Interviewer: The target is an exonuclease domain-containing protein from Pseudomonadota, possibly a single domain of it: MRLIILDTETTGLSPAEGRIVEIAAVEMLDGKLTGREFHHLLNPECPISEEISEIIGINDAMVADKPAFADIAQAFIDFVGDDKLVVHRAEFDKAFLGMS

The starting nanobody, numbered sequentially like the target, is: QVQLVESGGGLVQAGDSLRLSCAASGRTIEDARMGWFRQAPGKERERVASISAFGIRKDYADSVKGRFTISRDNAKRTLYLQMNTLKPEDTAVYYCAALDERGRLYWGQGTQVTVSS

Modelled complex:
């Protein structure tokens, strides 16, 4: 079974307009990583707070010349392929980690 | 509330290894980015390493690349820092940090690492 594992980073304290600044996805086949990955820094088109930048290691200067998500969306769809599950959710994480 | 408790610090000699642990407890940590920071006396706190929620992305300060490895065990709610080939310059209080999905930043109390020459 092919599975795409997805991590994203966002602009943090801009919830109404929260935007992705980094997308990282890896392919797993029959429970094993295949080595295929999809990774981009993205221009969120809004500021990243200094506090968020400190922990994620991504600041406004690093993403100023990067594509917006819309510019790479088709490439992401092509990487995911024929509707294999892409999972990055608080509910998934809670179920997986057994959080109370 | 999220609580972070570091352990594993101590006094070692240059060239030694240490493994730091950070136990996380509380409400919501499942999709948090986590990291290790350090602060030496008289210096500003600096990022040592960070790791994404599923561990797909790991980032390291240049001064520790190739020597330190960050990892996490989400089932145990524990963050690790494997520190190899320690140098006197690595002497600092090491702090665990977590950044939740709403942008709230949580810090541990810190654990002292002292590397003698």
């Amino acid at each position: 079974m092919r599975l795409i594992i997805l991590d994203t980073e966002t602009t943090g304290l801009s919830p109404a307009e929260g935007r992705i600044v980094e997308i990282a996805a890896v392919e797993m086949l029959d429970g094993k990583l295949t080595g295929r990955e999809f990774h981009h820094l993205l221009n969120p088109e809004c500021p990243i707070s200094e506090e968020i930048s400190e922990i994620i290691g991504i600041n406004d200067a690093m993403v100023a010349d990067k594509p917006a998500f819309a510019d790479i969306a088709q490439a992401f769809i092509d990487f995911v392929g024929d509707d294999k599950l892409v999972v990055h959710r608080a509910e998934f994480d809670k179920a997986f980690l057994g959080m109370s | 509330q999220v609580q972070l408790v570091e352990s594993g610090g101590g006094l070692v000699q240059a060239g030694d290894s240490l493994r730091l642990s950070c136990a996380a407890s509380g409400r919501t940590i499942e999709d948090a980015r986590m990291g290790w920071f350090r602060q030496a006396p008289g210096k500003e706190r600096e990022r040592v390493a960070s790791i994404s929620a599923f561990g797909i992305r790991k980032d390291y300060a240049d001064s520790v690349k190739g020597r330190f490895t960050i990892s996490r065990d989400n089932a145990k709610r524990t963050l690790y820092l494997q520190m190899n080939t320690l140098k006197p310059e690595d002497t600092a209080v090491y702090y665990c940090a977590a950044l939740d999905e709403r942008g709230r930043l949580y810090w541990g109390q810190g654990t002292q690492v002292t590397v003698s020459s």

Designer: Every structure and binding outcome here is a computed prediction, not a measurement.

Interviewer: Is F54Q, in the binder's CDR2, expected to enhance or reduce affinity?

Designer: Expected to enhance it. Glutamine keeps phenylalanine's contacts with the target's I5, D7 and H88, including a backbone hydrogen bond to D7. Its amide adds a hydrogen bond to H88, which may help. This design becomes the parent, the basis for further substitutions.

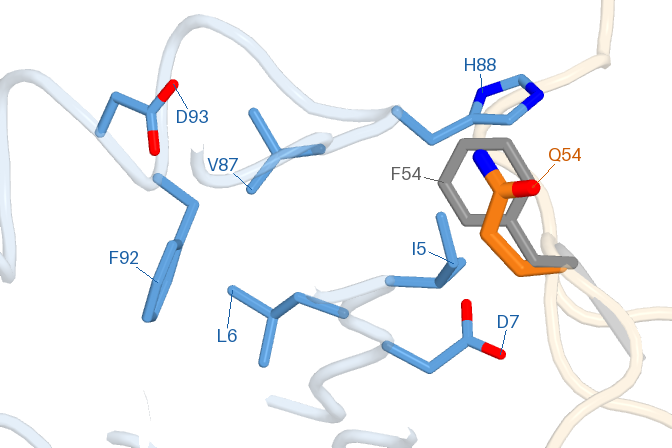
F54Q, with the old side chain gray, the new one orange, and target residues including I5, D7 and H88 blue. Only one of the repeated predictions is pictured each time, with dashes for its possible hydrogen bonds; a bond that most other predictions lack is treated as absent in the text.

Interviewer: Rate E30L in CDR1: is it predicted to help, hurt or be neutral?

Designer: Neutral. Glutamate rests against the target's H88 and hydrogen-bonds to it through the backbone, whereas leucine only grazes it. The salt bridge from binder R33 to target E22 also disappears. Neither seems essential, and the parent stays.

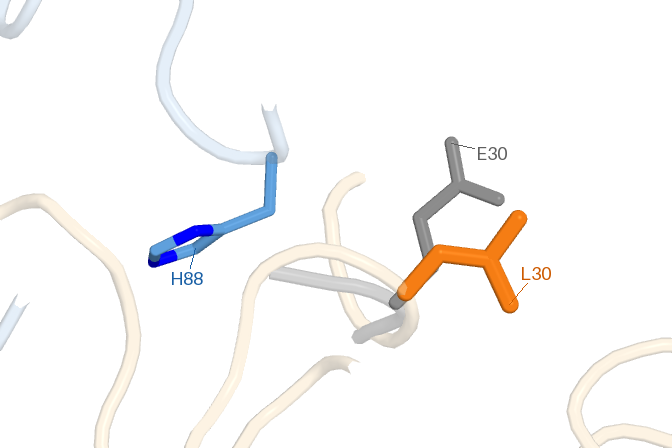
E30L beside the target's H88.

Interviewer: Up, down or flat: where does Q54M send predicted binding?

Designer: Flat, so glutamine stays. Methionine keeps the contacts with target I5, D7 and H88, but loses the H88 hydrogen bond, and binder R33's bridge to E22 goes too. Glutamine's advantage over phenylalanine may therefore owe more to its slim, flexible shape than to that bond.

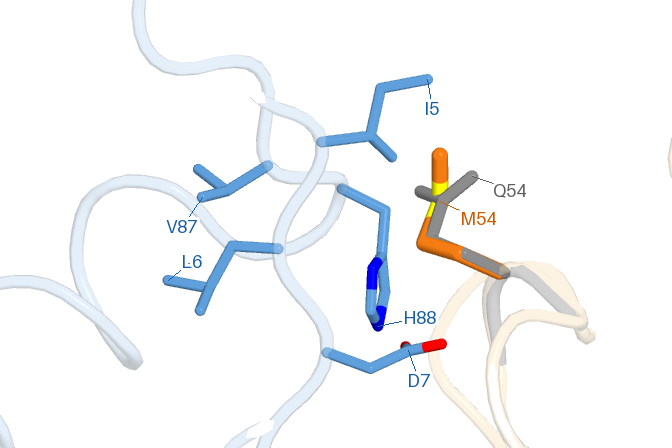
Q54M with target residues I5, D7 and H88.

Interviewer: With R57N in CDR2, is modelled binding tightened or loosened?

Designer: Loosened, by the look of it. Arginine lies against the target's E22, A24 and H39, forming a salt bridge with E22. Asparagine is shorter and uncharged, but the variant has no reliable placement, so the cause is unclear. The parent stands.

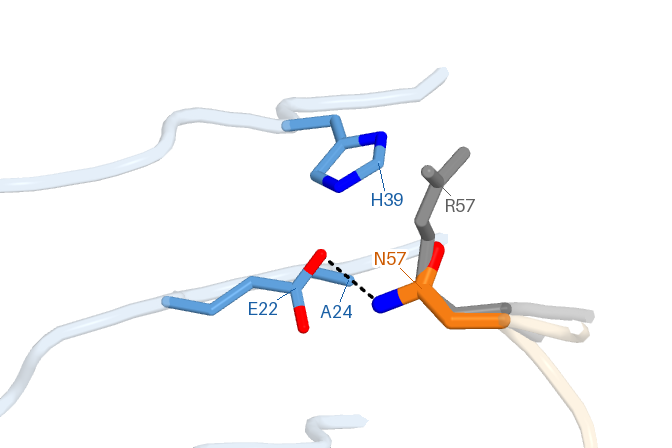
R57N with target residues E22, A24 and H39.

Interviewer: Does predicted binding survive L99D in CDR3 intact?

Designer: No, it weakens sharply. Leucine nestles against I52 and I55 on a target helix. The variant cannot be placed confidently, plausibly because burying a charge against two isoleucines is costly. Leucine stays.

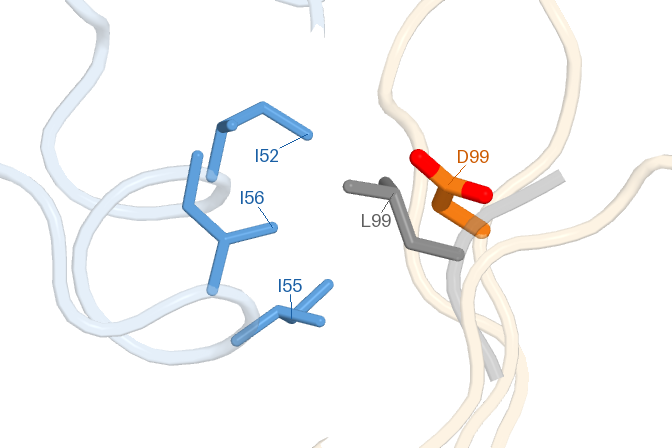
L99D near the target's I52, I55 and I56.

Interviewer: Is D31E in CDR1 bad news for predicted binding?

Designer: Neither good nor bad. Aspartate touches the target's H88 and R89 and hydrogen-bonds to H88, while the longer glutamate merely brushes H88. These loop contacts appear dispensable, and the parent is unchanged.

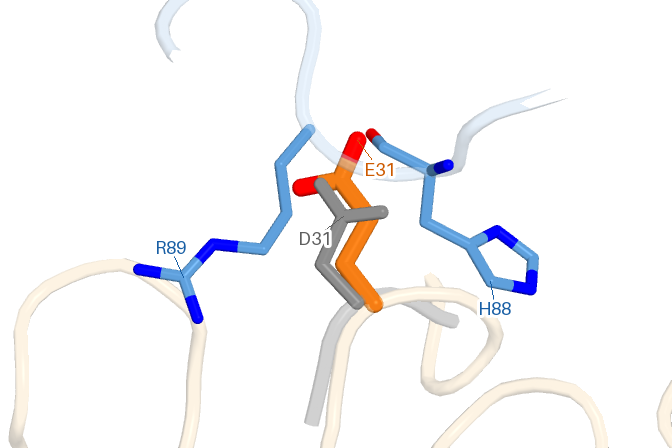
D31E beside the target's H88 and R89.

Interviewer: Should we expect S52Y in CDR2 to enhance or reduce affinity?

Designer: To reduce it greatly. Serine sits against D7 on a target strand and hydrogen-bonds to it. Tyrosine gives no dependable pose. Its ring probably crowds the site and carries its hydroxyl too far out, so it is dropped.

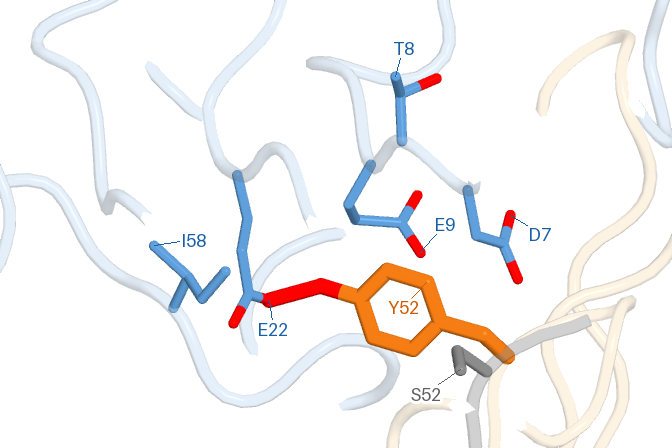
S52Y with target residues D7, T8, E9 and E22.

Interviewer: How does S52I rate in the predictions: helpful, harmful or neutral?

Designer: Very harmful, again without a trustworthy pose. Isoleucine is smaller than tyrosine, but it is branched and offers the target's D7 no hydrogen bond donor on its side chain. Serine stays.

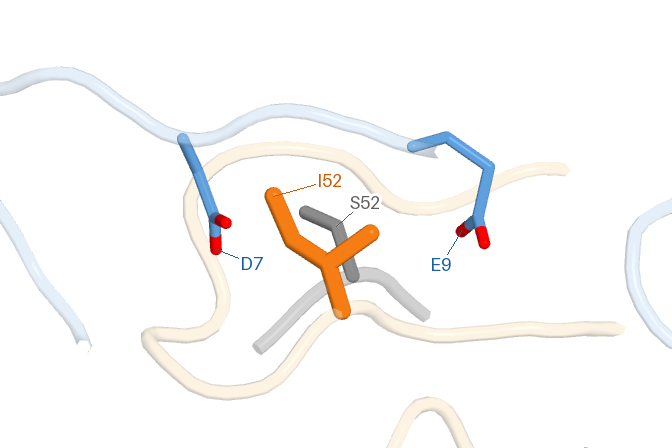
S52I beside the target's D7 and E9.

Interviewer: Does S52G move computed binding up or down, or leave it flat?

Designer: Far down, with no settled pose. Glycine cannot crowd anything, so bulk alone does not explain this position. All three replacements remove a hydroxyl close to the backbone, suggesting that serine's bond to target D7 matters. The parent keeps it.

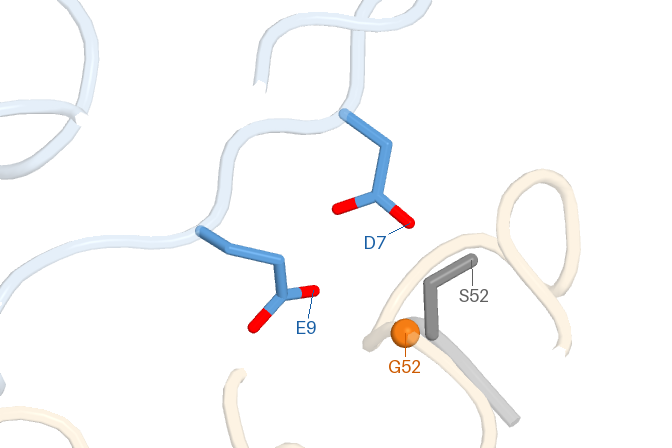
S52G beside the target's D7 and E9.

Interviewer: Does E101D in CDR3 tighten or loosen the modelled binding?

Designer: Seemingly neither. Glutamate only skims the target's G12, L13 and R89, and aspartate skims the latter two. Binder R33 loses its bridge to E22 again. Shortening a loosely engaged acid seems to matter little, and the parent remains.

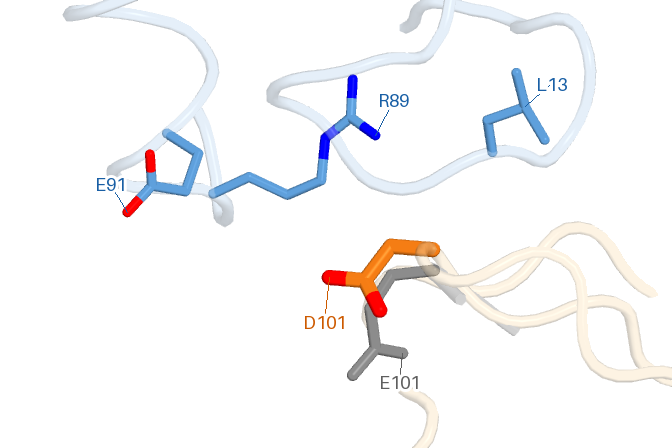
E101D with target residues L13, R89 and E91.

Interviewer: Does binding come through R57T intact in the prediction?

Designer: Yes, and it improves. Threonine still touches the target's E22 but gives up A24 and H39, and both binder salt bridges to E22, from positions 57 and 33, vanish. So arginine's charge is not required. The contacts do not explain why threonine gains where asparagine loses, though its branched shape may suit the local backbone. This is the new parent.

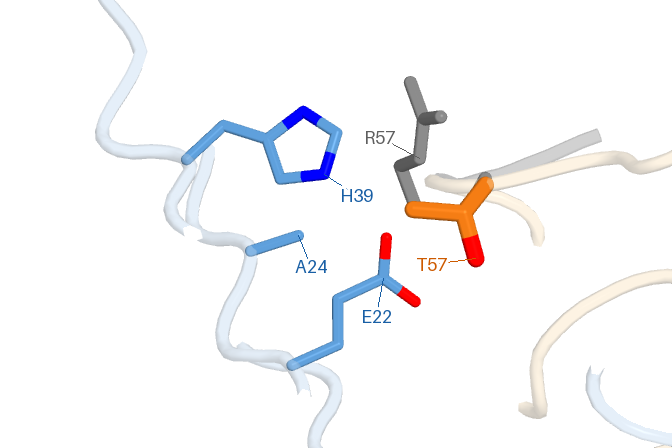
R57T with target residues E22, A24 and H39.

Interviewer: Is the binder's I56L, in CDR2, bad news for expected affinity?

Designer: No, it's good news. Leucine retains isoleucine's contacts with the target's I5, L6, D7, A24 and V26, along with the backbone hydrogen bond to D7, and also reaches A25. Branching farther out may fit this largely hydrophobic strand surface better. I56L is carried forward.

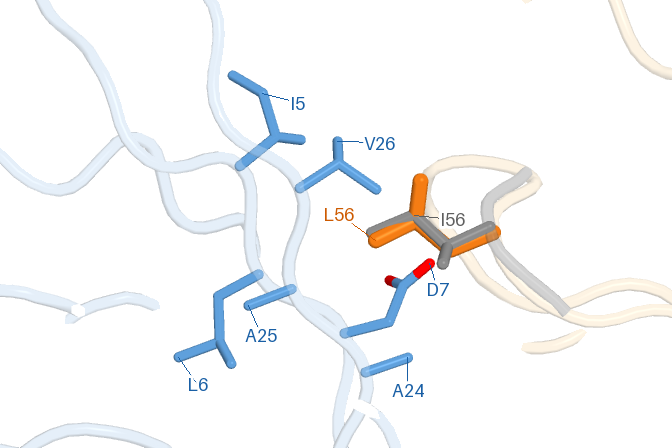
Binder I56L against target residues I5, L6, D7, A24, A25 and V26.

Interviewer: Is D59S in CDR2 expected to raise or lower affinity?

Designer: Expected to do neither. Both side chains make only glancing contact with the target's I56 and G57, so the charge probably has little to do here. The parent is retained.

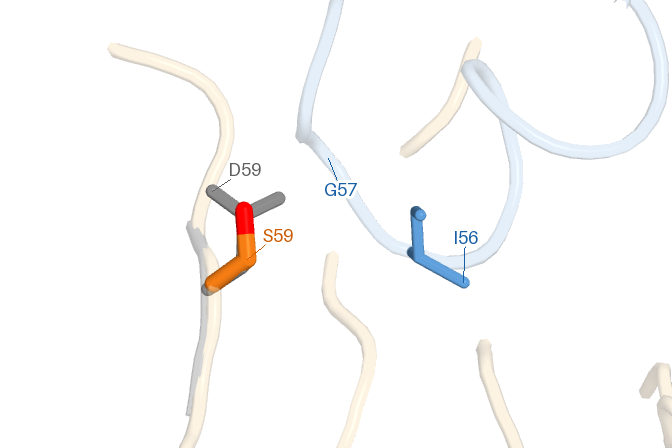
D59S near the target's I56 and G57.

Interviewer: Rate G35I in CDR1 together with S52Y: do they help, hurt or leave predicted binding alone?

Designer: They hurt badly, leaving no credible pose. In the parent, G35 hardly meets the target's I55, while S52 bonds to D7. Tyrosine was already damaging in an earlier parent, so isoleucine's own effect cannot be read. Neither is kept.

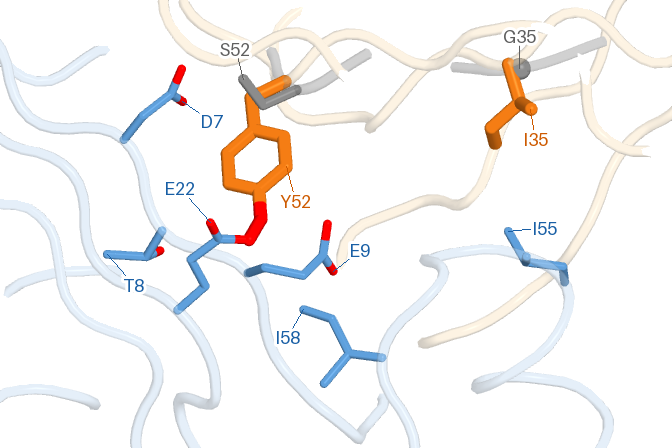
G35I and S52Y with target residues D7, E9, E22 and I55.

Interviewer: And S52Y alone on this parent: is predicted binding up, down or flat?

Designer: Steeply down, and the pose is again uncertain. Tyrosine is enough to cause a large drop without G35I. The changes at binder positions 56 and 57 apparently cannot compensate for losing serine's bond to target D7, so serine stays.

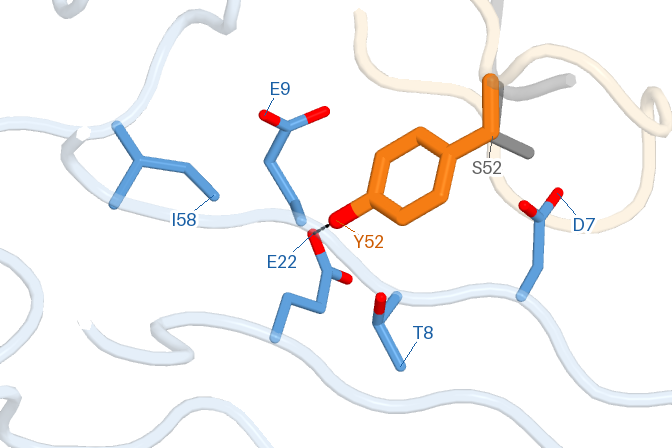
S52Y with target residues D7, T8, E9 and E22.

Interviewer: With the binder's L56D, is modelled binding tighter or looser?

Designer: Much looser, it appears, with no convincing placement. Aspartate would bring a negative charge to the hydrophobic surface around the target's L6, A24 and V26, close to the acidic D7. Poor packing and repulsion are both plausible, and leucine remains.

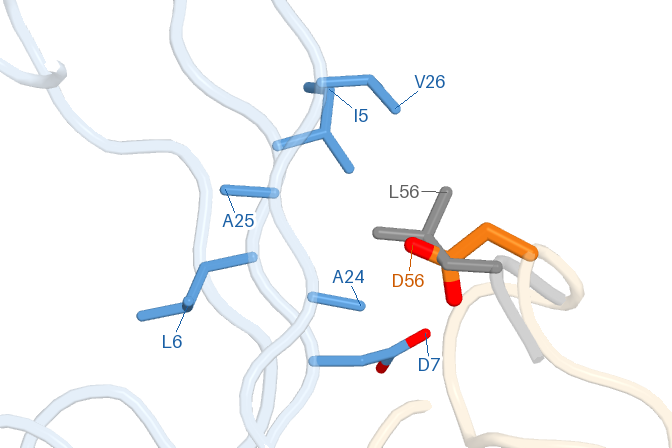
L56D laid onto the parent's pose, with target residues L6, D7, A24 and V26.

Interviewer: Does predicted binding survive E101R and L105M together, both in CDR3?

Designer: Yes, and it improves. In this parent, E101 lies against the target's R89 and F92. Arginine leaves F92 and hydrogen-bonds to the side chain and backbone of T8, while staying against R89 despite their like charges. Methionine keeps leucine's contacts with target E51 and I55. Elsewhere, binder R47 gains contact with target E54, and binder D31 loses a backbone hydrogen bond to R89. The T8 bonds may contribute, but neither substitution is isolated, so the credit is shared. Both are kept.

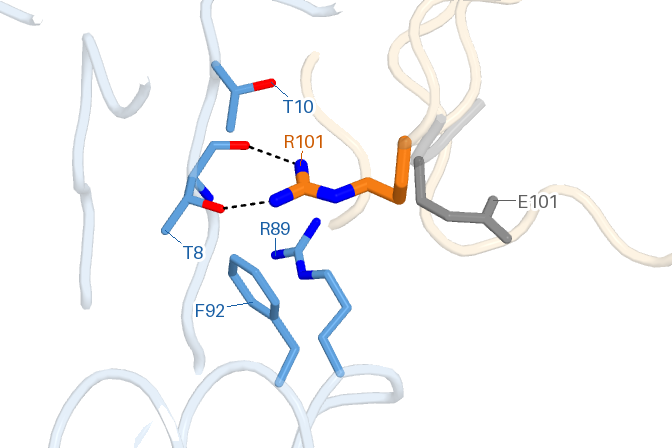
E101R with target residues T8, T10, R89 and F92.

Interviewer: Which design comes out best overall?

Designer: That one, carrying F54Q, I56L, R57T, E101R and L105M. It has a confidently modelled interface and is predicted to bind far better than the starting nanobody: QVQLVESGGGLVQAGDSLRLSCAASGRTIEDARMGWFRQAPGKERERVASISAQGLTKDYADSVKGRFTISRDNAKRTLYLQMNTLKPEDTAVYYCAALDRRGRMYWGQGTQVTVSS

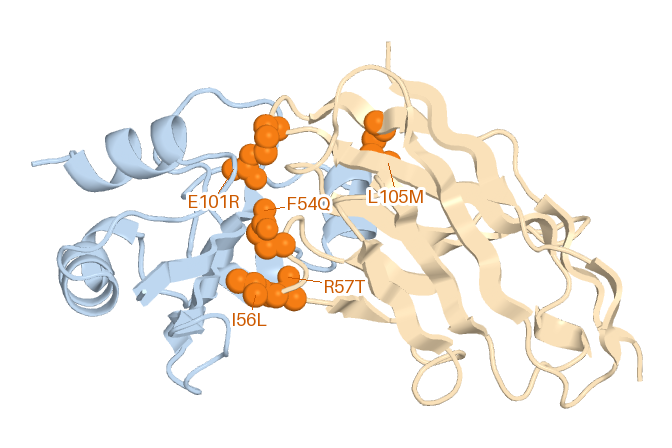
The final complex, with the target pale blue, the binder pale orange and side chains that differ from the start as orange spheres.

Interviewer: What does this target want from a binder?

Designer: The predictions favor a CDR2 built around the target's D7, with serine at binder position 52 and backbone hydrogen bonds from positions 53 to 56. Beside that, they favor flexible glutamine or methionine at 54, leucine at 56 against the hydrophobic strands, and threonine at 57.

The target's I52 and I55 form another hydrophobic patch, covered by binder L99, with F37 and M105 also meeting I55. Binder R33 pairs with target E9, and R101, favored in combination with M105, reaches T8. Bonds to the target's H88 and salt bridges to E22 look optional, and binder positions 30, 31 and 59 tolerate the changes tried.

The predictions argue against aspartate at binder positions 56 and 99, asparagine at 57, and replacing S52 with anything tried, larger or smaller.